# Fitting an antibody to Group-specific protein

A histidine sat in a loop just beyond a helix of our target, Group-specific protein, where both chains of an antibody Fv reached it. We will follow a series of variants around that site. Every structure and effect on binding was estimated by computation, and none was tested experimentally.

Target: MYSTLQYFFKAYCTLSVHEEEIAEAMKEFLEQEEQENIQNLQEELLHICEDEAWEEGCVLAAKYGNRIWSLEETKNHLEIFMQLLHTKKA

Starting antibody: VH: QVQLVQSGAEVKKPGASVKVSCKGSGYDISAYMIHWVRQAPGQRLEWIGEILPLVNEAKYNQKFKGRVTLTVDISASTAYMELSSLRSEDTAVYYCARNKDIDILDIWGQGTLVTVSS VL: DVVMTQSPLSLPVTPGEPASISCRSSQSLLYSSDYYLLNWYLQKPGQSPQLLIYGASKRFSGVPDRFSGSGSGTDFTLKISRVEAEDVGVYYCMQGVQSPLTFGQGTKVEIK

Folding the sequences together gives this model.
């Protein structure tokens, strides 16, 4: 159940965060969160991508992130998140 | 149709610089990382670096540190790779590739031959 | 750097017969729970590389089911159940767990 992604939207995607700042919000998540949470989010995002469960991402963004994303916008944002999270393992 | 179209072949002398462009179409370039990979004649593929357009952050193979600069012009949907202080061993085909998910290079440009000769 | 070693480097095959390509890494490619960041690419003559397999075993969209990947840890295999003329080219494995991204030497598959 994508609980870490839900937490990210609730804690880091407040109403004052503009759409162009969402990638920076993920970078703040990487800087501030424990490695366990970072790993949990990586696994959740990988699961979404493997199952093509983009609609679930839309629901989470709307319900917890205060933003309405199309399926394409959701896919693009979650792709960015995966790419940002990956750089920590290098 | 998603595609990456690169600039044409270049012939350069040692010590010069080259800037290769990579124009994306059919998708939002700002949402996807772009990798640059080269292939010298008869050699394996070699990763040069990557750039994440939305945050304008680049990461480089240390082998090229100080000689390569990756940039993106989001409004033009075009990524650029500039390689300076060229040597004959930089002769290669240079590719850009789109990153899907985690380092899945799913769409590649057609390649740009850069020949460095005296 | 993670060293990627392919074998064989040259693989002449009769059409219709199977082919098997090995890729070994100098360290584990485990990225997360049972996900190995090992991808396979085919570079056909005169073309750019194209993705075949990602995550060691997952077939990319549009790739024929005669291609399959397997393996874990440091030892991975790409198999072609029945080689066709269009499968000729150089096959590369690539790891993504550590920067820089690194490729194997390539395995040239050709019709004999």
């Amino acid at each position: 159940m994508y609980s870490t992604l839900q937490y990210f939207f609730k804690a880091y995607c407040t109403l004052s965060v503009h759409e162009e700042e969402i990638a920076e919000a993920m970078k703040e998540f990487l800087e501030q969160e424990e490695q366990e949470n970072i790993q949990n989010l990586q696994e959740e995002l990988l699961h979404i991508c493997e199952d093509e469960a983009w609609e679930e991402g839309c629901v989470l963004a709307a319900k917890y992130g205060n933003r309405i994303w199309s399926l394409e916008e959701t896919k693009n944002h979650l792709e960015i998140f995966m790419q940002l999270l990956h750089t920590k393992k290098a | 149709q998603v595609q990456l179209v690169q600039s044409g072949a270049e012939v350069k002398k040692p010590g010069a610089s080259v800037k290769v462009s990579c124009k994306g179409s059919g998708y939002d370039i700002s949402a996807y990382m772009i990798h640059w990979v080269r292939q010298a004649p008869g050699q394996r593929l070699e990763w040069i670096g990557e750039i994440l357009p939305l945050v304008n952050e680049a990461k480089y193979n240390q082998k090229f540190k100080g000689r390569v600069t990756l940039t993106v012009d989001i409004s033009a949907s075009t990524a650029y790779m500039e390689l300076s202080s060229l040597r004959s061993e930089d002769t290669a085909v240079y590719y850009c590739a789109r990153n899907k998910d985690i380092d899945i290079l799913d769409i590649w440009g057609q390649g740009t031959l850069v020949t460095v000769s005296s | 750097d993670v060293v990627m070693t392919q074998s064989p480097l040259s693989l002449p095959v009769t059409p219709g017969e199977p082919a098997s390509i090995s890729c070994r890494s100098s360290q584990s490619l485990l990225y997360s729970s049972d996900y190995y960041l090992l991808n396979w690419y085919l570079q056909k003559p005169g073309q750019s590389p194209q993705l075949l397999i990602y995550g060691a075993s997952k077939r990319f969209s549009g790739v024929p089911d005669r291609f399959s990947g397997s393996g874990s840890g440091t030892d991975f295999t790409l198999k072609i159940s029945r080689v066709e003329a269009e499968d000729v080219g150089v096959y590369y494995c690539m790891q993504g767990v550590q920067s820089p991204l690194t490729f194997g030497q390539g395995t040239k598959v050709e019709i004999k």

Numbering runs sequentially along each chain, without an antibody scheme. H: and L: mark the heavy and light chains, while target residues, such as that histidine, His86, have no prefix. Each variant was made from and compared with the working design, the best up to that point.

## Variant 1

H:Leu52Asp + L:Tyr35Glu was expected to hurt. The leucine had rested against Ile80 and Leu84, and the tyrosine against Leu46. Both replacements put charge where the target offered hydrocarbon, a plausible mismatch, but the variant had no reliable pose in which to check this.

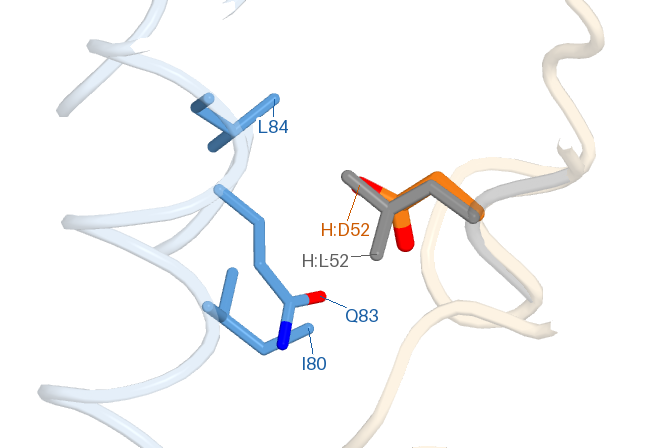
H:Leu52Asp is overlaid on the earlier pose near Ile80, Gln83 and Leu84, with the old side chain gray, the new one orange and target residues blue. These views use one predicted model apiece and draw its polar contacts as dashes; some don't hold up in repeat predictions, and the text doesn't count them.

## Variant 2

H:Glu50Asp + L:Tyr31Pro was also expected to hurt. H:Glu50 had no consistent partner, whereas L:Tyr31 had leaned on His86. Proline may have removed useful aromatic surface or bent CDR-L1, though the uncertain pose left the cause open.

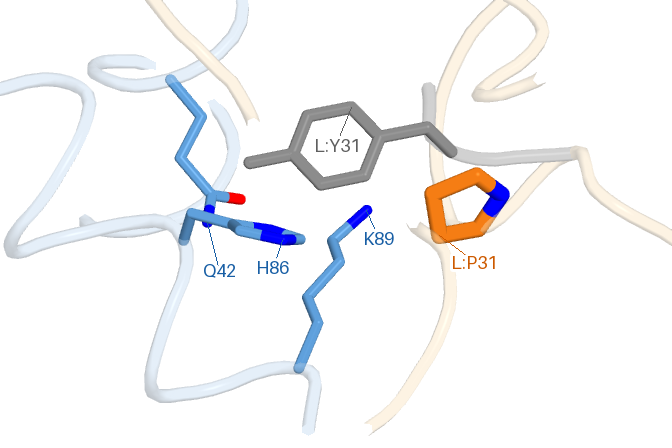
L:Tyr31Pro is laid onto the earlier pose beside Gln42, His86 and Lys89.

## Variant 3

With H:Glu57Tyr + L:Ser33His expected to hurt, the start remained our working design. The glutamate had formed a salt bridge with Lys27, and the serine a hydrogen bond with Glu43. Tyrosine lacked the charge and histidine needed more room, but the new contacts could not be placed reliably.

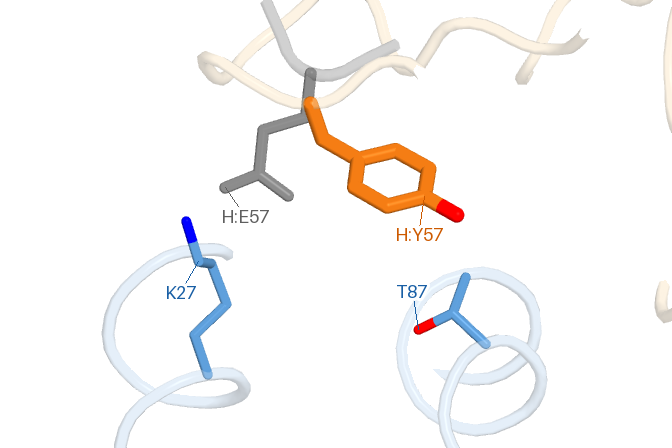
H:Glu57Tyr is superimposed on the earlier pose near Lys27 and Thr87.

## Variant 4

H:Asp101Trp + L:Leu37Ile was expected to help and became the working design. In CDR-H3, the aspartate had held a negative charge close to Glu79. Tryptophan lay against Cys49 and Glu79 and hydrogen-bonded to the latter, while L:Ile37 only grazed His86, as leucine had. Relief of repulsion seemed a likely contributor, although neither replacement was tried alone.

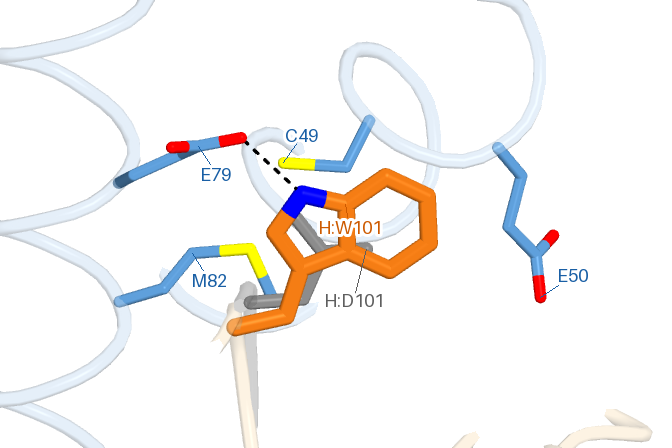
H:Asp101Trp appears with Cys49, Glu50, Glu79 and Met82.

## Variant 5

L:Gly96Ala was expected to make little difference and was not kept. Glycine's backbone hydrogen bond to His86 gave way to faint contact with His86 and Lys88. Gains elsewhere, including H:Asp103 against His86, may have balanced the losses.

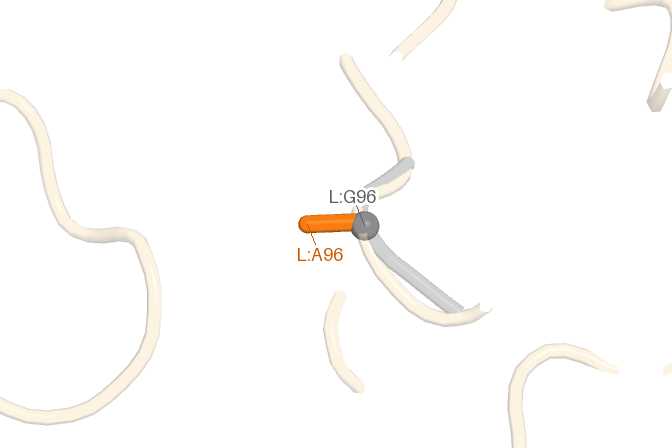
L:Gly96Ala is shown with the old binder laid onto the new pose.

## Variant 6

H:Tyr32Asp + L:Ser32His left the prediction about level, so the working design stood. The heavy-chain replacement gave up hydrogen bonds to Asn76 and Glu79 and set like charges together. Meanwhile, L:His32 reached Gln39 and hydrogen-bonded to Gln42, and H:Lys100 paired with Glu79. Opposing effects may have cancelled.

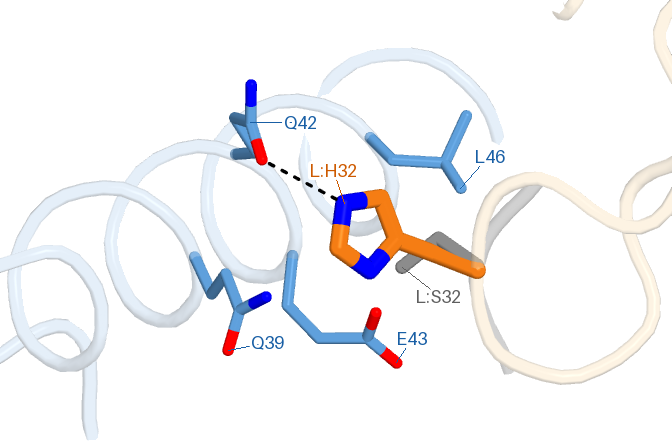
L:Ser32His is drawn among Gln39, Gln42, Glu43 and Leu46.

## Variant 7

H:Tyr32Lys was expected to help greatly and was carried forward. This CDR-H1 position traded tyrosine's hydrogen bonds to Asn76 and Glu79 for a salt bridge with Glu79. Here we can credit a single replacement. Its charge pairing apparently outweighed any repulsion from nearby Lys75.

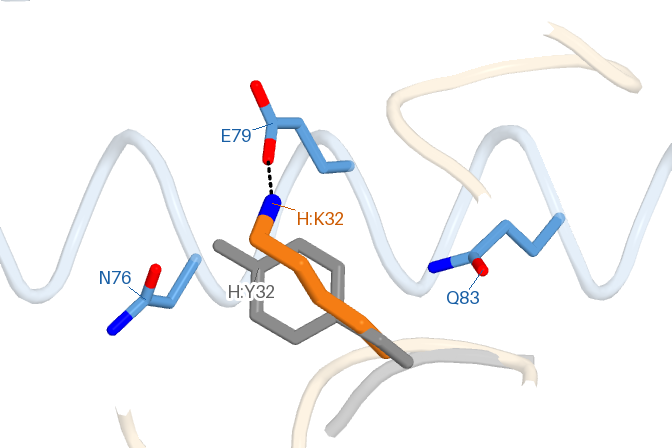
H:Tyr32Lys is shown with Asn76, Glu79 and Gln83.

## Variant 8

H:Trp101Phe + L:Gly96Val was expected to hurt badly. Phenylalanine still met Cys49, Glu50 and Met82 but lost tryptophan's packing and hydrogen bond with Glu79. Valine preserved the backbone bond to His86 while adding branched bulk, and L:Ile37 lost its contact with that histidine. Either replacement could have been responsible.

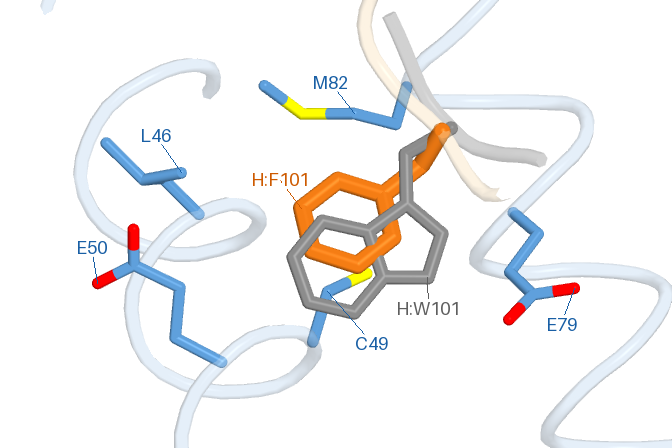
H:Trp101Phe appears beside Leu46, Cys49, Glu50, Glu79 and Met82.

## Variant 9

Little change was expected from H:Leu54Lys + H:Val55Ala, and neither was retained. Lysine lay against Ile80 as leucine had, probably using its hydrocarbon stem. Alanine merely brushed Leu84, where valine had made fuller contact. This stretch of CDR-H2 seemed tolerant.

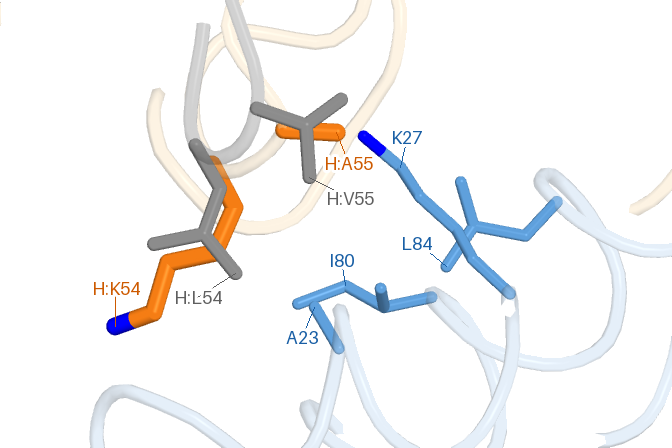
H:Leu54Lys + H:Val55Ala is drawn with Ala23, Lys27, Ile80 and Leu84.

## Variant 10

H:Ile102Glu + L:Ser33Asn was expected to hurt severely. Isoleucine had nestled against Met82 and His86. Glutamate kept Met82, hydrogen-bonded to His86 and paired with Lys89, while asparagine made one bond to Glu43 in place of serine's pair. The pose shifted, and H:Glu50 lost a salt bridge to Lys88. The new polar contacts may not have repaid the cost of drawing a charge out of water.

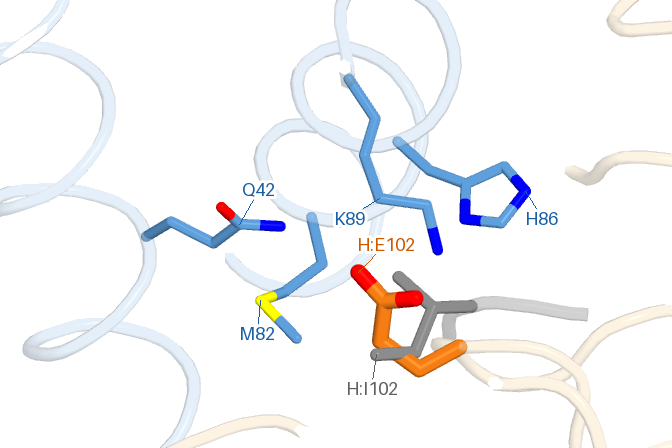
H:Ile102Glu is shown near Gln42, Met82, His86 and Lys89.

## Variant 11

On its own, H:Ile102Phe was expected to hurt greatly. The ring retained Met82 and His86 and even reached Leu46, but H:Ala31 lost its contacts with Asn76 and Gln83, and H:Trp101 left Glu50. I would infer that shape mattered here as well as hydrophobicity.

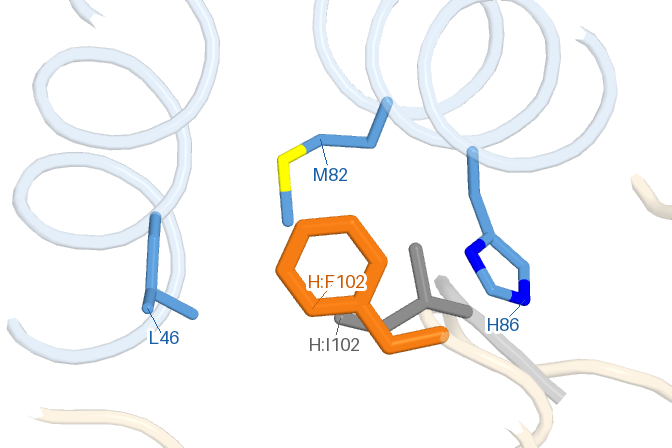
H:Ile102Phe appears with Leu46, Met82 and His86.

## Variant 12

L:Ser33Gly + L:Ser99Gly was expected to hurt and was set aside. L:Ser33 had hydrogen-bonded to Glu43, and L:Ser99 to Lys88, backbone to backbone. Both glycines made only glancing contact. Since glycine can form backbone bonds too, their loss suggested looser loops.

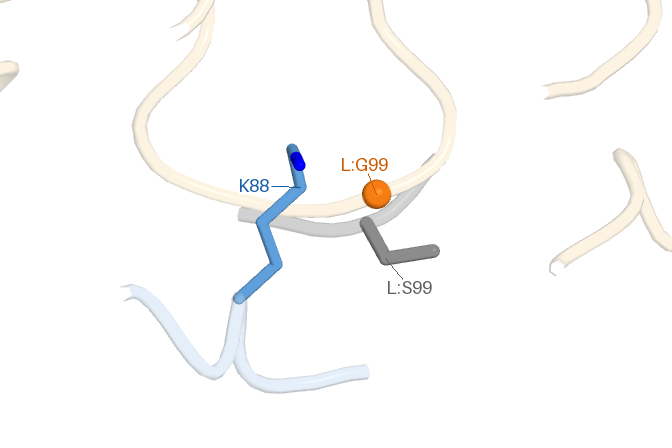
L:Ser99Gly is drawn beside Lys88.

## Variant 13

H:Trp101Pro + L:Ser32Val was expected to help, giving a new working design. Proline stayed against Glu79 and Met82 but gave up Cys49, Glu50 and the hydrogen bond to Glu79. Valine added Gln42 to serine's contact with Glu43, and H:Asp103 gained hydrogen bonds to Gln83. Proline may have steadied CDR-H3 and valine improved the packing, but their contributions could not be separated.

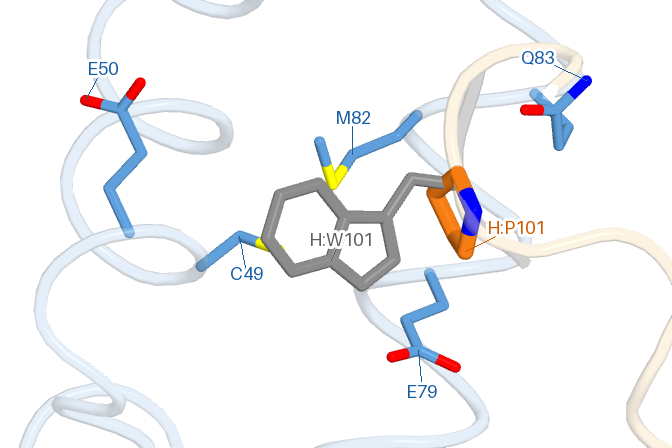
H:Trp101Pro is shown among Cys49, Glu50, Glu79, Met82 and Gln83.

## Variant 14

H:Asn99Tyr + L:Tyr31Glu was expected to hurt substantially. Asparagine's hydrogen bond to Gln83 became tyrosine packing against Gln83 and His86. L:Glu31 bonded to Gln42 and Lys89 but lacked the old ring's contact with His86. The antibody shifted, separating H:Glu50 from Lys88 and H:Leu52 from Ile80, which probably outweighed the local gains.

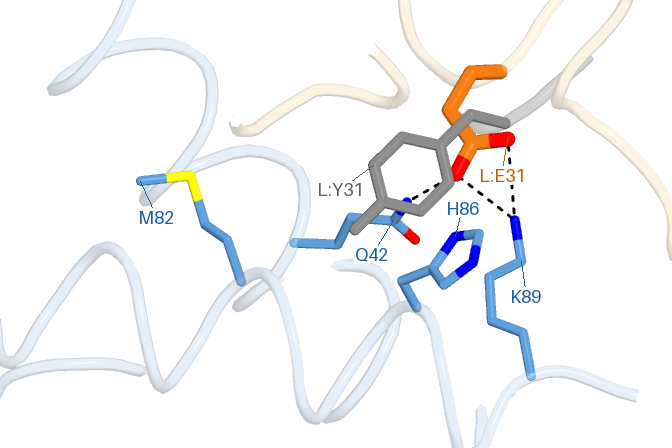
L:Tyr31Glu appears near Gln42, Met82, His86 and Lys89.

## Variant 15

H:Asp28Ser + L:Val97Leu was expected neither to help nor to hurt appreciably, and the working design stayed. Serine lost a marginal contact with Asn76, while leucine skimmed His86 and Lys88 just as valine had. Both positions appeared peripheral.

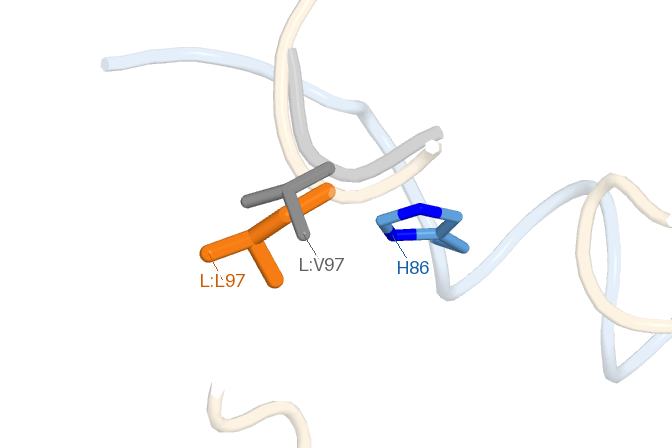
L:Val97Leu is drawn beside His86.

## What this target wanted

The best design was variant 13, predicted to bind far better than the start. It carried H:Tyr32Lys + H:Asp101Pro + L:Ser32Val + L:Leu37Ile.

Final antibody: VH: QVQLVQSGAEVKKPGASVKVSCKGSGYDISAKMIHWVRQAPGQRLEWIGEILPLVNEAKYNQKFKGRVTLTVDISASTAYMELSSLRSEDTAVYYCARNKPIDILDIWGQGTLVTVSS VL: DVVMTQSPLSLPVTPGEPASISCRSSQSLLYVSDYYILNWYLQKPGQSPQLLIYGASKRFSGVPDRFSGSGSGTDFTLKISRVEAEDVGVYYCMQGVQSPLTFGQGTKVEIK

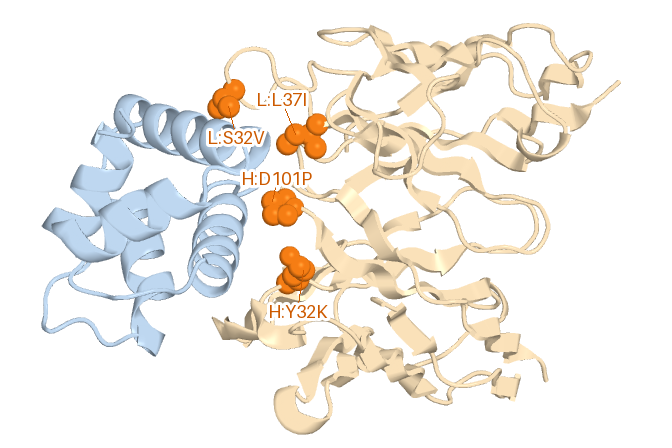
The whole final complex shows the target in pale blue, the antibody in pale orange and side chains differing from the start as orange spheres.

So what did the predictions favor? Near Glu79, they favored a positive side chain, H:Lys32, and an uncharged one at H:101, where tryptophan and proline each belonged to an improved pair, although phenylalanine did not. Around His86, they favored branched, aliphatic H:Ile102 and aromatic L:Tyr31.

Nonpolar surfaces were best left matched, with H:Leu52 against Ile80 and L:Tyr35 against Leu46. Small polar residues supplied hydrogen bonds: H:Asn99 to Gln83, L:Ser33 to Glu43 and the L:Ser99 backbone to Lys88. Modelled salt bridges joined H:Glu57 to Lys27, L:Lys58 to Glu50, and both H:Glu50 and H:Asp103 to Lys88. Most of these roles were inferred from contacts or paired replacements.

The predictions argued against acids facing hydrophobic patches, an aromatic ring at H:102 and glycines in place of bonded serines. Even a new salt bridge was no predicted gain when the pose shifted and established contacts were lost.